How does a nanobody grip a site that mixes acidic side chains with greasy ones? Burying a carboxylate is costly unless it finds a partner, while a hydrophobic patch needs a side chain of matching shape. Our target, a bacterial DUF2442 domain-containing protein, poses both problems.

Target sequence: MLHEIVRVSALPKYRLKIEFRDGVSGTIDLSGELYGEVFRPLRDEAFFRQVKVDEFGAVAWPNGADLAPDALYAEITGAALPRRQPEPGSQEGPAPRR

Starting nanobody: QVQLVESGGGLVQAGGSLTLSCVASGRTSSIYGTGWFRQAPGKEREFVAAIRSSGSYTNYADSVKGRFTISRDDAKNTVYLQMNSLKPEETAVYYCAAKVIRGYDRLSYSYLYWGQGTQVTVSS

A model of the two together, with the target as the first chain:
């Protein structure tokens, strides 16, 4: 089931406040996860603050990094994580994580 | 590897209606959502409407709420934009775009595949 995010706010130390339409809200900590070509730029706090809810209802940054709403909902509520994202085609996934 | 083809554009009188179609092919199971954008001459491309591939999420630009309706037919891999009560200032090339997600679990990245566009002209 997909959960709608209505607001995202950047907090210090690479955290996000997430609010859902059903009233659920919570804080997500990304500090240990910002690596690889797509996510390393988020280490710049000015860039990190550019996060928004995009036109498709996802939490996204201008470079295309994004977070899955159902995974965020599950983390905030302590529910089981939903089905994982589809694999990319024959190409490798995101840039190397080192 | 998603291809999008728009159709349904044309010339219509102000106050008239058109239905645009966006047919997707290729790795369509990777599509997170499909949207419509438009670009008038000399202007930047602007968002019109979007629909997620699952669930009931839709989103509309304020300027089209109540007049435009986005919908999907999963069996045909097609997203529709019903445009009613069209205004001359809505003359533009209308583009379909698909948001495709790559990556794993809660951390992912996305990008848009774009169609070639279809011209909509609203005469006064």
């Amino acid at each position: 089931m997909l959960h709608e995010i209505v607001r995202v706010s950047a907090l210090p130390k690479y955290r996000l406040k997430i609010e859902f339409r059903d009233g659920v809200s919570g804080t997500i900590d990304l500090s240990g996860e910002l690596y690889g070509e797509v996510f390393r730029p988020l280490r710049d706090e000015a860039f990190f603050r550019q996060v928004k809810v995009d036109e498709f209802g996802a939490v996204a940054w201008p470079n295309g990094a994004d977070l899955a709403p159902d995974a965020l909902y599950a983390e905030i509520t302590g529910a089981a994580l939903p089905r994982r994202q589809p694999e990319p085609g024959s190409q490798e996934g995101p840039a190397p994580r080192r | 590897q998603v291809q999008l083809v728009e159709s349904g554009g044309g010339l219509v009188q102000a106050g008239g209606s058109l239905t645009l179609s966006c047919v997707a092919s290729g790795r369509t199971s990777s599509i997170y959502g499909t949207g419509w954008f438009r670009q008038a001459p000399g202007k930047e491309r602007e968002f019109v409407a979007a629909i997620r591939s699952s669930g009931s999420y839709t989103n509309y630009a304020d300027s089209v709420k109540g007049r435009f309706t986005i919908s999907r037919d999963d069996a045909k891999n097609t997203v529709y934009l019903q445009m009613n009560s069209l205004k001359p200032e809505e003359t533009a090339v209308y583009y379909c775009a698909a948001k495709v997600i790559r990556g794993y679990d809660r951390l992912s990245y996305s990008y848009l595949y774009w169609g070639q566009g279809t011209q909509v002209t609203v005469s006064s």

Every structure here, and every gain or loss, is a computational estimate rather than a measurement. Numbering is sequential along each chain, not an antibody scheme. Replacements are always in the binder and are made on the current lead, initially the starting nanobody.

## Trial 1: Positions 54 and 111

Problem: What do S54->D in CDR2 and Y111->T in CDR3 do together?

Solution: The modelled interaction gets stronger. S54 only grazes target L2, and D54 holds no steady contact, nor does either residue at 111. Binder F37 gains packing on target E55, while binder Y57 loses a backbone hydrogen bond to target G57. These contacts leave the gain unexplained, but both replacements enter the current lead.

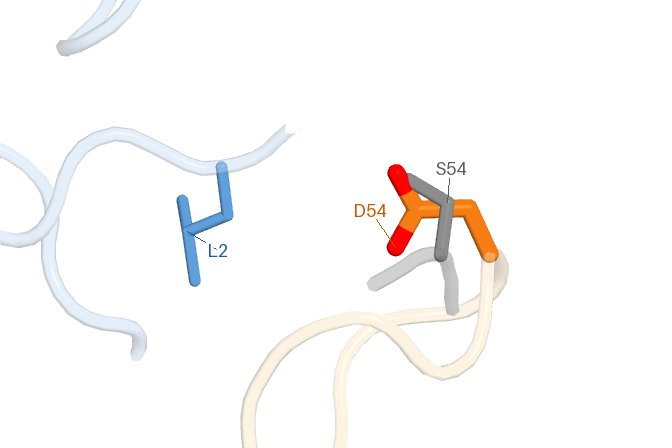
S54->D near target L2, with the old side chain gray, the new one orange and target residues blue. The close-ups each come from a single predicted structure, whose polar contacts are dashed; the text goes by what most predictions agree on, which may be fewer bonds.

## Trial 2: Positions 103 and 109

Problem: Does CDR3 benefit from the added bulk of G103->Q and Y109->W?

Solution: Predicted affinity is lower. Q103 brushes target Q91, where glycine had no steady contact. W109 keeps tyrosine's packing on target V38 and adds G93 and P94, but binder F37 leaves target E55. Reaching the target's probably flexible tail may be worth little.

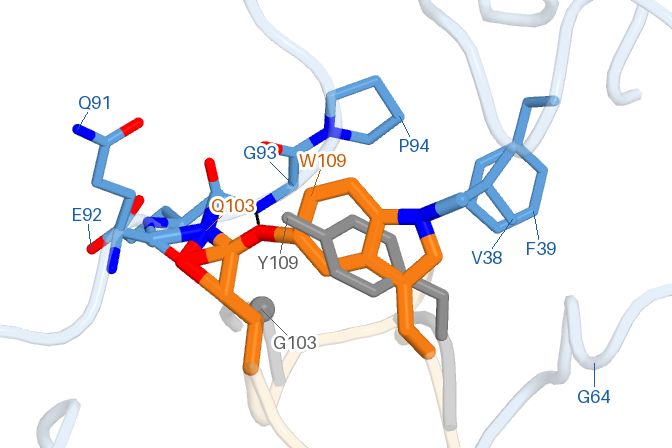
Y109->W and G103->Q with target V38, Q91, G93 and P94.

## Trial 3: Positions 30 and 106

Problem: What follows from S30->A in CDR1 and R106->A in CDR3?

Solution: The pair is predicted to impair binding. Position 30 has no steady contact either way. R106 forms salt bridges with target E33 and E75, bonds backbone to backbone with A68 and packs on A71, whereas alanine only skims the surface. Lost charge pairing is a plausible cause, though not isolated.

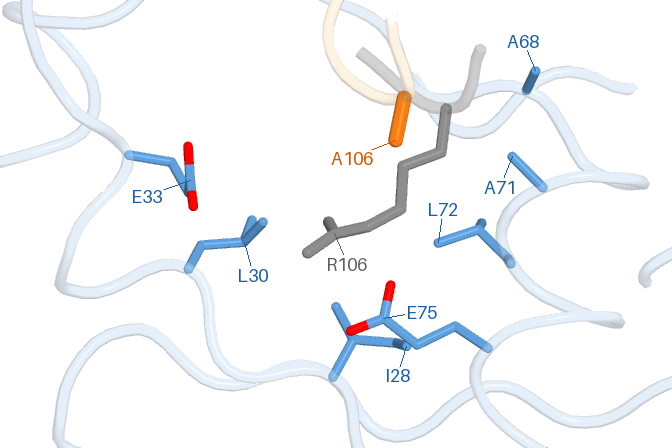
R106->A with target E33, A68, A71 and E75.

## Trial 4: Changes in every loop

Problem: How do T34->M in CDR1, S56->D in CDR2, and R102->G and L107->F in CDR3 fare?

Solution: The variant ranks lower. F107 retains leucine's packing on target E33, F39 and L67 and adds L30 and R97. D56 loosens serine's contact with target L2, while positions 34 and 102 remain marginal. Wider contact does not ensure a better fit, and no single culprit emerges.

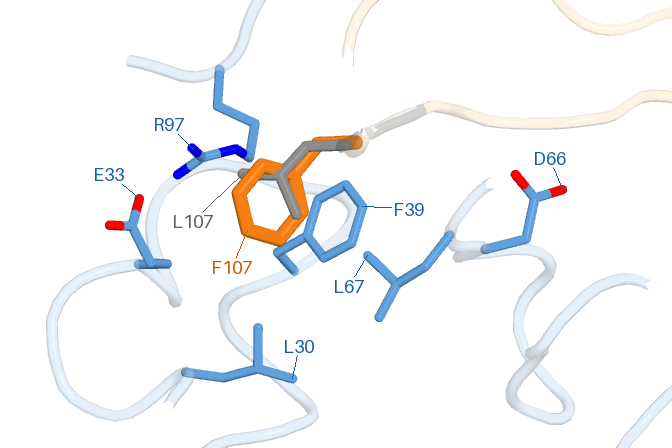
L107->F with target L30, E33, F39, L67 and R97.

## Trial 5: Positions 30, 33, 104 and 110

Problem: Suppose we combine S30->D and G33->D in CDR1 with Y104->I and S110->A in CDR3?

Solution: We expect a much weaker binder, with no reliable pose. In the current lead, S30 and Y104 lack steady contacts, G33 lies just against target F56, and S110 hydrogen-bonds to target G64 and D66. Alanine removes a bonding hydroxyl, and aspartate may put charge against a greasy ring.

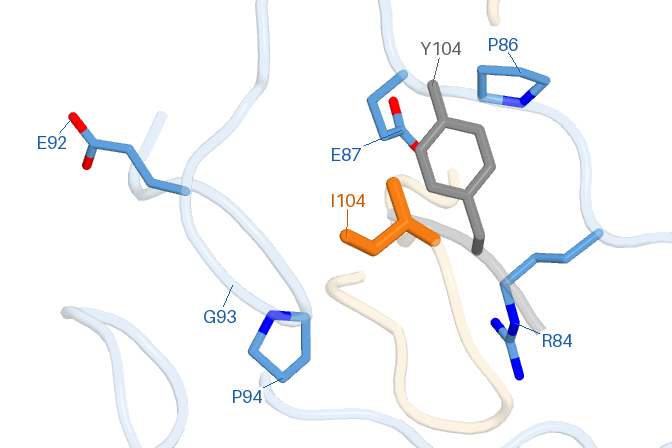
Y104->I with target P86, G93 and P94.

## Trial 6: Positions 104 and 109

Problem: What if CDR3 gives up aromatic rings through Y104->L and Y109->Q?

Solution: Predicted affinity is higher. Q109 packs on target V38 as tyrosine did, so that contact needs no ring. Position 104 has no steady partner before or after, while binder I101 gains packing on target D66. Perhaps the loop settles more easily. Both replacements join the current lead.

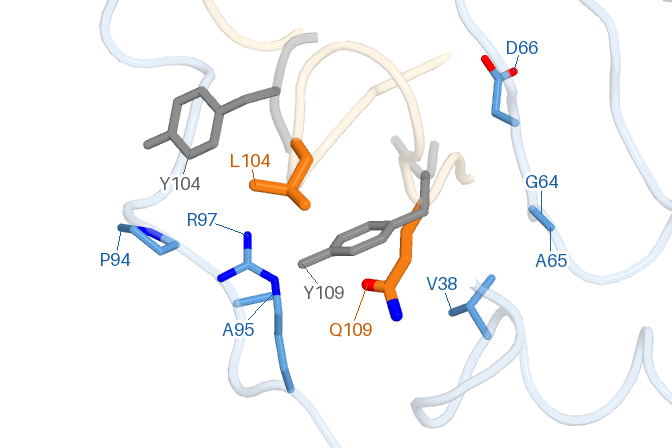
Y109->Q and Y104->L with target V38, G64 and D66.

## Trial 7: Positions 29, 30, 33 and 108

Problem: Can CDR1 take S29->K, S30->W and G33->F while CDR3 takes S108->L?

Solution: The design ranks far lower and cannot be placed confidently. S29 and S30 had little target contact to lose. Larger residues might crowd the spot where G33 meets target F56, or disturb the backbone hydrogen bond from S108 to target D66.

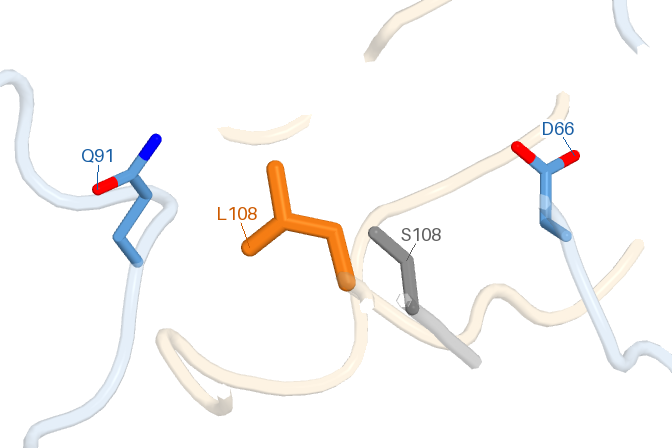
S108->L with target D66 and Q91, the variant laid onto the earlier pose.

## Trial 8: Positions 105 and 107

Problem: How does L107->F behave with just D105->N beside it in CDR3?

Solution: The modelled interaction gets weaker. Position 105 has no steady contact either way, and F107 adds target L30 to leucine's contacts. Binder Y32 and S110 gain contacts with target A58 and D66, but binder I101 and R106 lose packing on target D66 and A71. Phenylalanine may unsettle its neighbours.

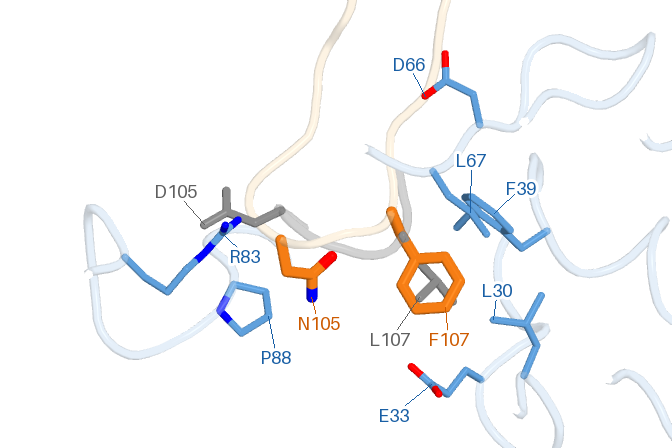
L107->F and D105->N with target L30, E33, F39 and L67.

## Trial 9: Positions 32, 33, 52 and 107

Problem: What comes of Y32->Q and G33->K in CDR1, R52->Y in CDR2 and L107->V in CDR3?

Solution: Predicted affinity falls sharply, and the pose is unresolved. Y32 packs on target F56 in the current lead, with G33 and R52 at its fringe, so this variant remodels the ring's surroundings. Valine also shortens the side chain covering target F39 and L67. Either region could be responsible.

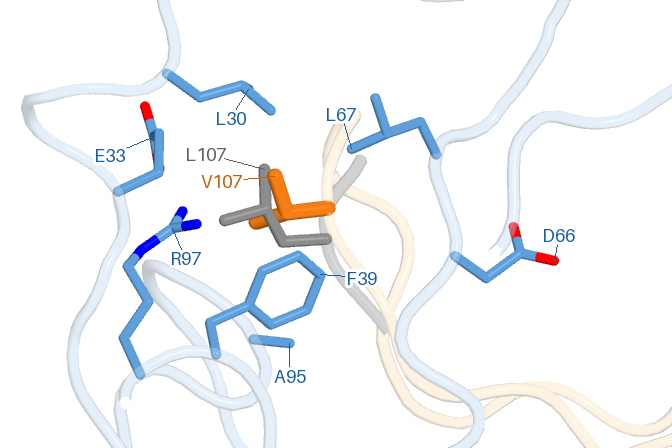
L107->V with target E33, F39 and L67.

## Trial 10: Positions 32, 56, 105 and 107

Problem: And Y32->G in CDR1, S56->D in CDR2, and D105->G with L107->W in CDR3?

Solution: This is expected to be a stronger binder. W107 keeps leucine's packing on target F39 and L67, reaches L72 and hydrogen-bonds to E33. Indole, a greasy ring bearing an NH donor, plausibly suits a hydrophobic patch with an acidic rim.

Positions 32 and 56 give up packing on target F56 and L2, and 105 still lacks a partner. Binder R52 now packs on target F56, while binder F37, I101 and R106 each lose some packing. The credit cannot be divided, and all four replacements enter the current lead.

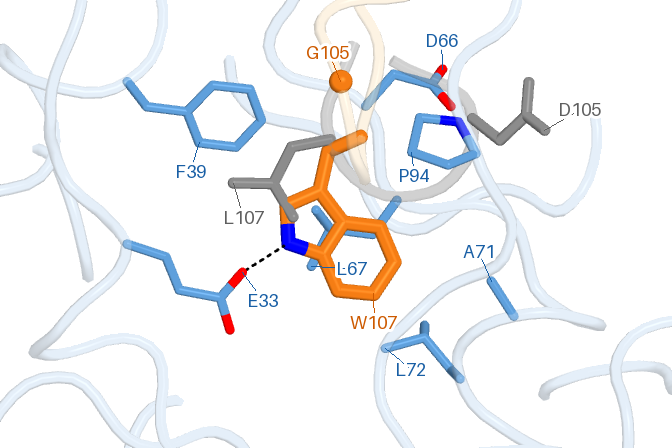
L107->W and D105->G with target E33, F39, L67 and L72.

## Trial 11: Positions 27 and 52

Problem: Can arginines be exchanged through R27->K in CDR1 and R52->Y in CDR2?

Solution: The pair is predicted to impair binding severely, leaving no dependable pose. R27 scarcely reaches target G89, but R52 packs on target M1 and F56 and hydrogen-bonds to the F56 backbone. A rigid tyrosine may be unable to copy that arrangement.

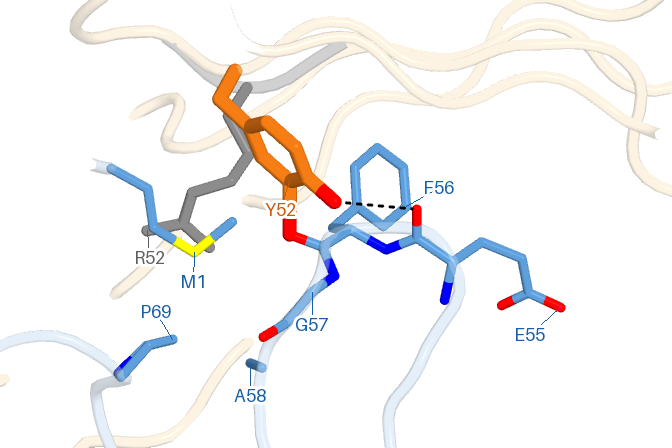
R52->Y with target M1, E55 and F56.

## Trial 12: Positions 106 and 112

Problem: What happens in CDR3 with R106->L and L112->Y?

Solution: The variant ranks lower, and its pose shifts. Y112 packs on target F56 as leucine did. L106 packs on target L67, A71 and L72 and removes a positive charge near R97, but forfeits the salt bridges to E33 and E75. Greasy contact apparently fails to compensate.

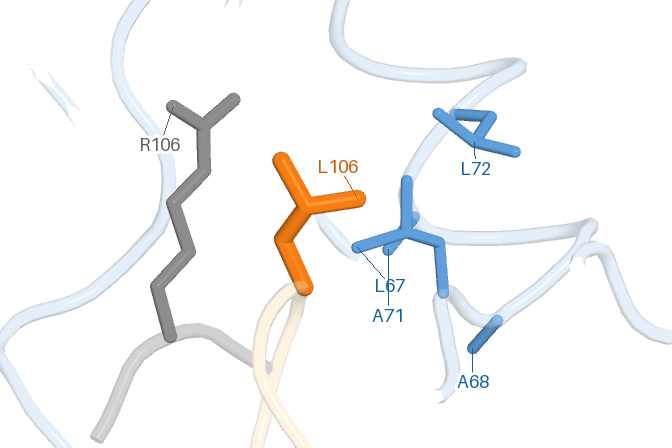
R106->L with target L67, A71 and L72, the old binder laid onto the new pose.

## Trial 13: Positions 33, 99, 106 and 109

Problem: How does G33->Y in CDR1 combine with K99->W, R106->Y and Q109->S in CDR3?

Solution: The modelled interaction gets far weaker, with no trustworthy pose. K99 pairs with target D54 and D66, and R106 with E33 and E75, which neutral rings cannot replicate. The variant also adds bulk beside target F56 and shortens the side chain on V38, so several causes are possible.

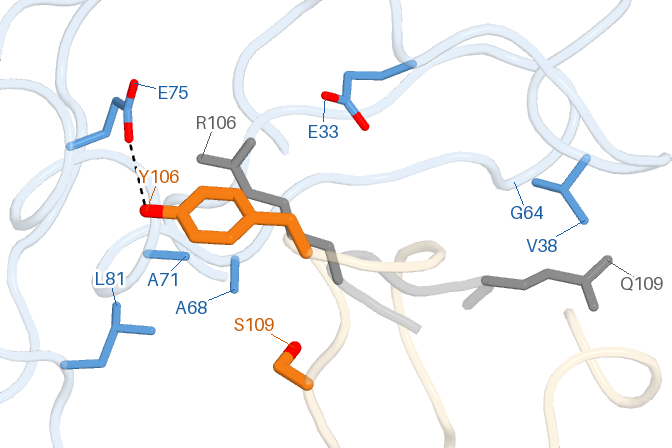
R106->Y and Q109->S with target E33, V38 and E75.

## Trial 14: Positions 27, 34, 99 and 107

Problem: What about R27->S and T34->Y in CDR1 with K99->L and W107->A in CDR3?

Solution: Predicted affinity is much lower, and the pose moves. L99 still packs on target F56 but cannot pair with D54 or D66. A107 keeps only target F39 of tryptophan's partners. Positions 27 and 34 stay peripheral, and a new hydrogen bond from binder R106 to the target's D29 backbone seems poor compensation.

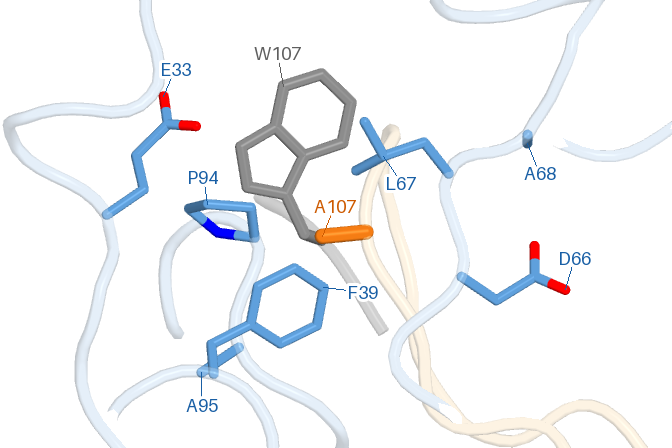
W107->A with target E33, F39 and L67.

## Trial 15: Positions 33 and 55

Problem: Are glycines replaceable through G33->Y in CDR1 and G55->P in CDR2?

Solution: This design is expected to be a far weaker binder, and no convincing pose emerges. G33 and G55 only lightly touch target F56 and M1, respectively. Glycine can matter for the room it leaves or the backbone angles it allows, and these replacements may sacrifice either.

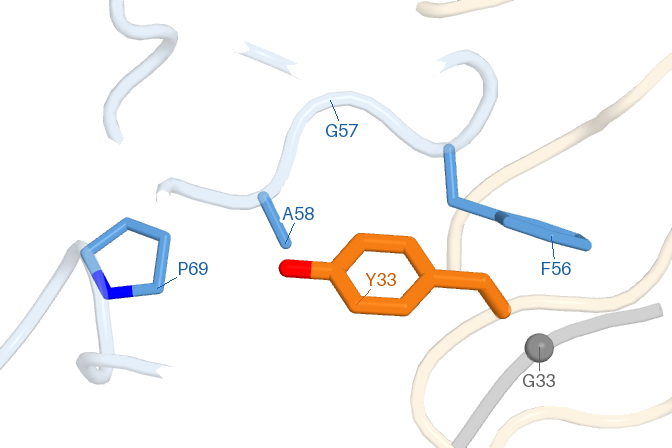
G33->Y with target F56, G57, A58 and P69.

## Trial 16: Along CDR3

Problem: What do A97->I, R102->T, R106->W and S110->N do?

Solution: The design ranks much lower, in a shifted pose. W106 trades arginine's salt bridges for packing on target L81, and binder W107 and L112 lose their contacts with target E33 and F56. N110 keeps serine's hydrogen bonds to target G64 and D66, while 97 and 102 lose only faint contacts. The missing charge may be letting the loop slide.

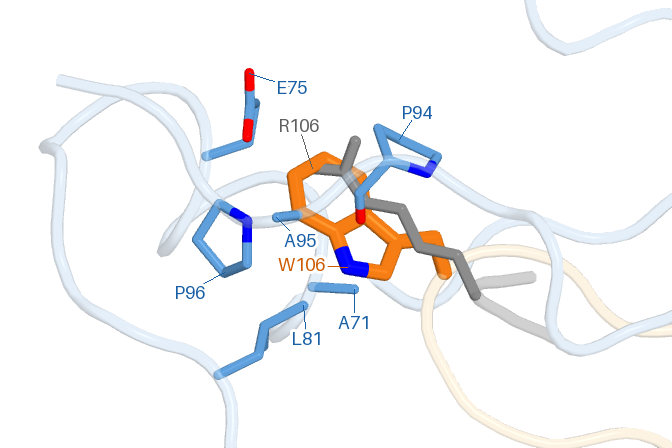
R106->W with target E75 and L81, the old binder laid onto the new pose.

## Trial 17: Positions 57, 105, 108 and 110

Problem: Suppose Y57->Q in CDR2 accompanies G105->Y, S108->N and S110->F in CDR3?

Solution: Binding is predicted to be greatly impaired, and the pose changes. Y57 covers target M1, E4, F56 and G57, but glutamine keeps only E4, and binder R52 leaves target F56. F110 loses serine's hydrogen bond to target D66. N108 gains one there and Y105 reaches target R84, apparently without offsetting the losses.

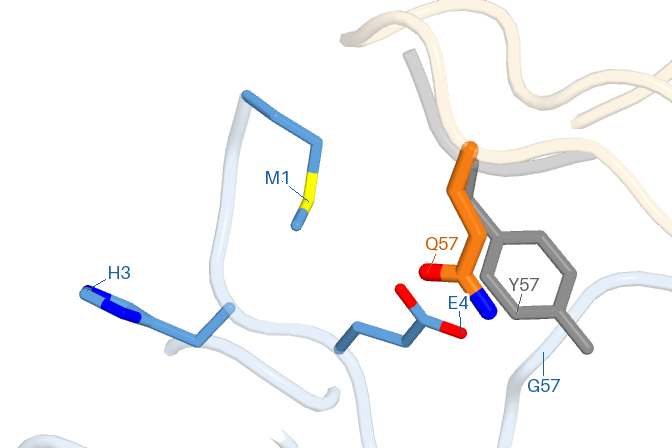
Y57->Q with target M1, E4 and G57, the old binder laid onto the new pose.

## Trial 18: Positions 33 and 107

Problem: What if bulk moves between loops, with G33->R in CDR1 and W107->G in CDR3?

Solution: The modelled interaction gets much weaker, and the pose is uncertain. Glycine removes the indole from target F39, L67 and L72, while arginine may crowd F56. Every variant replacing G33 loses its pose, though none changes it alone.

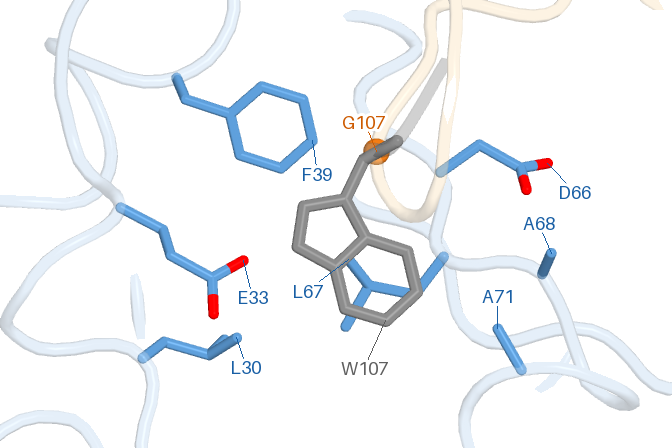
W107->G with target E33, F39 and L67.

## Trial 19: Positions 34, 99, 104 and 106

Problem: How does T34->V in CDR1 fare with K99->R, L104->Y and R106->K in CDR3?

Solution: Predicted affinity is far lower. Yet R99 and K106 preserve the salt bridges, and V34 still grazes target F56. Y104 loses the packing that leucine now makes on target V38, and K106 leaves target P96 and R97 for L67 and A68. The contacts hardly explain so large a drop, but charge alone seems insufficient.

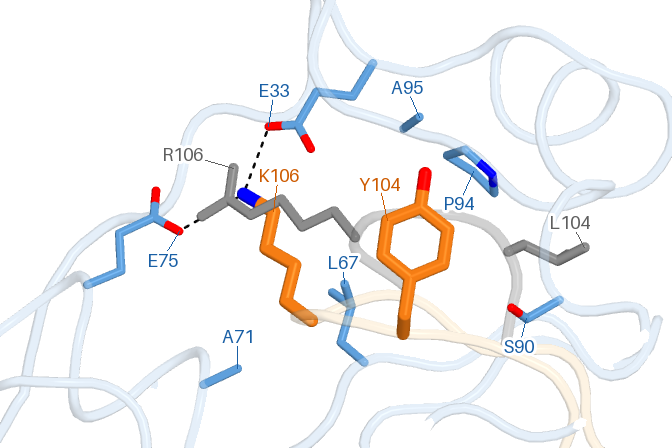
R106->K and L104->Y with target E33, L67, E75 and S90, the old binder laid onto the new pose.

## What the target asks for

The best design comes from trial 10. It carries Y32->G, S54->D, S56->D, Y104->L, D105->G, L107->W, Y109->Q and Y111->T, and ranks far higher than the start, with a confidently predicted interface.

Final nanobody: QVQLVESGGGLVQAGGSLTLSCVASGRTSSIGGTGWFRQAPGKEREFVAAIRSDGDYTNYADSVKGRFTISRDDAKNTVYLQMNSLKPEETAVYYCAAKVIRGLGRWSQSTLYWGQGTQVTVSS

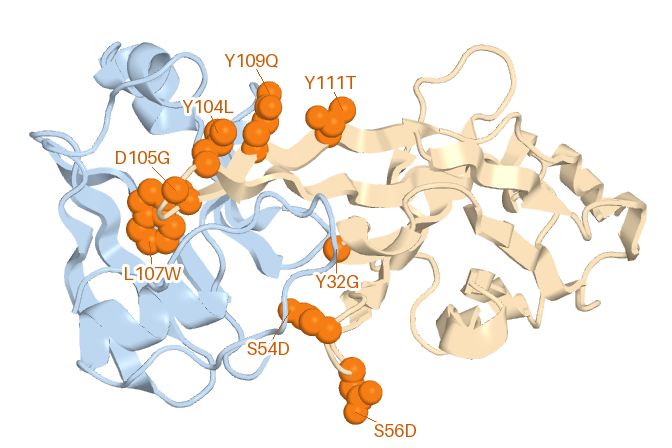
The final complex, with the target pale blue, the binder pale orange and side chains changed from the start as orange spheres.

The predictions favor positive side chains facing the acids: binder K99 at target D54 and D66, and binder R106 at target E33 and E75. They favor tryptophan at 107, covering target F39, L67 and L72 while bonding to E33, and small serines at 108 and 110 along the target strand from G64 to D66.

Target F56 is enclosed by binder A50, R52, Y57, K99 and L112, with G33 probably leaving it room. At the edges, binder D54 now contacts target M1, and the nonaromatic L104 and Q109 rest on target V38.

Since replacements always come in groups, each preference is an inference. The predictions argue against any side chain at 33, tyrosine at 52, removing or swapping the basic residues at 99 and 106, and phenylalanine or small residues at 107.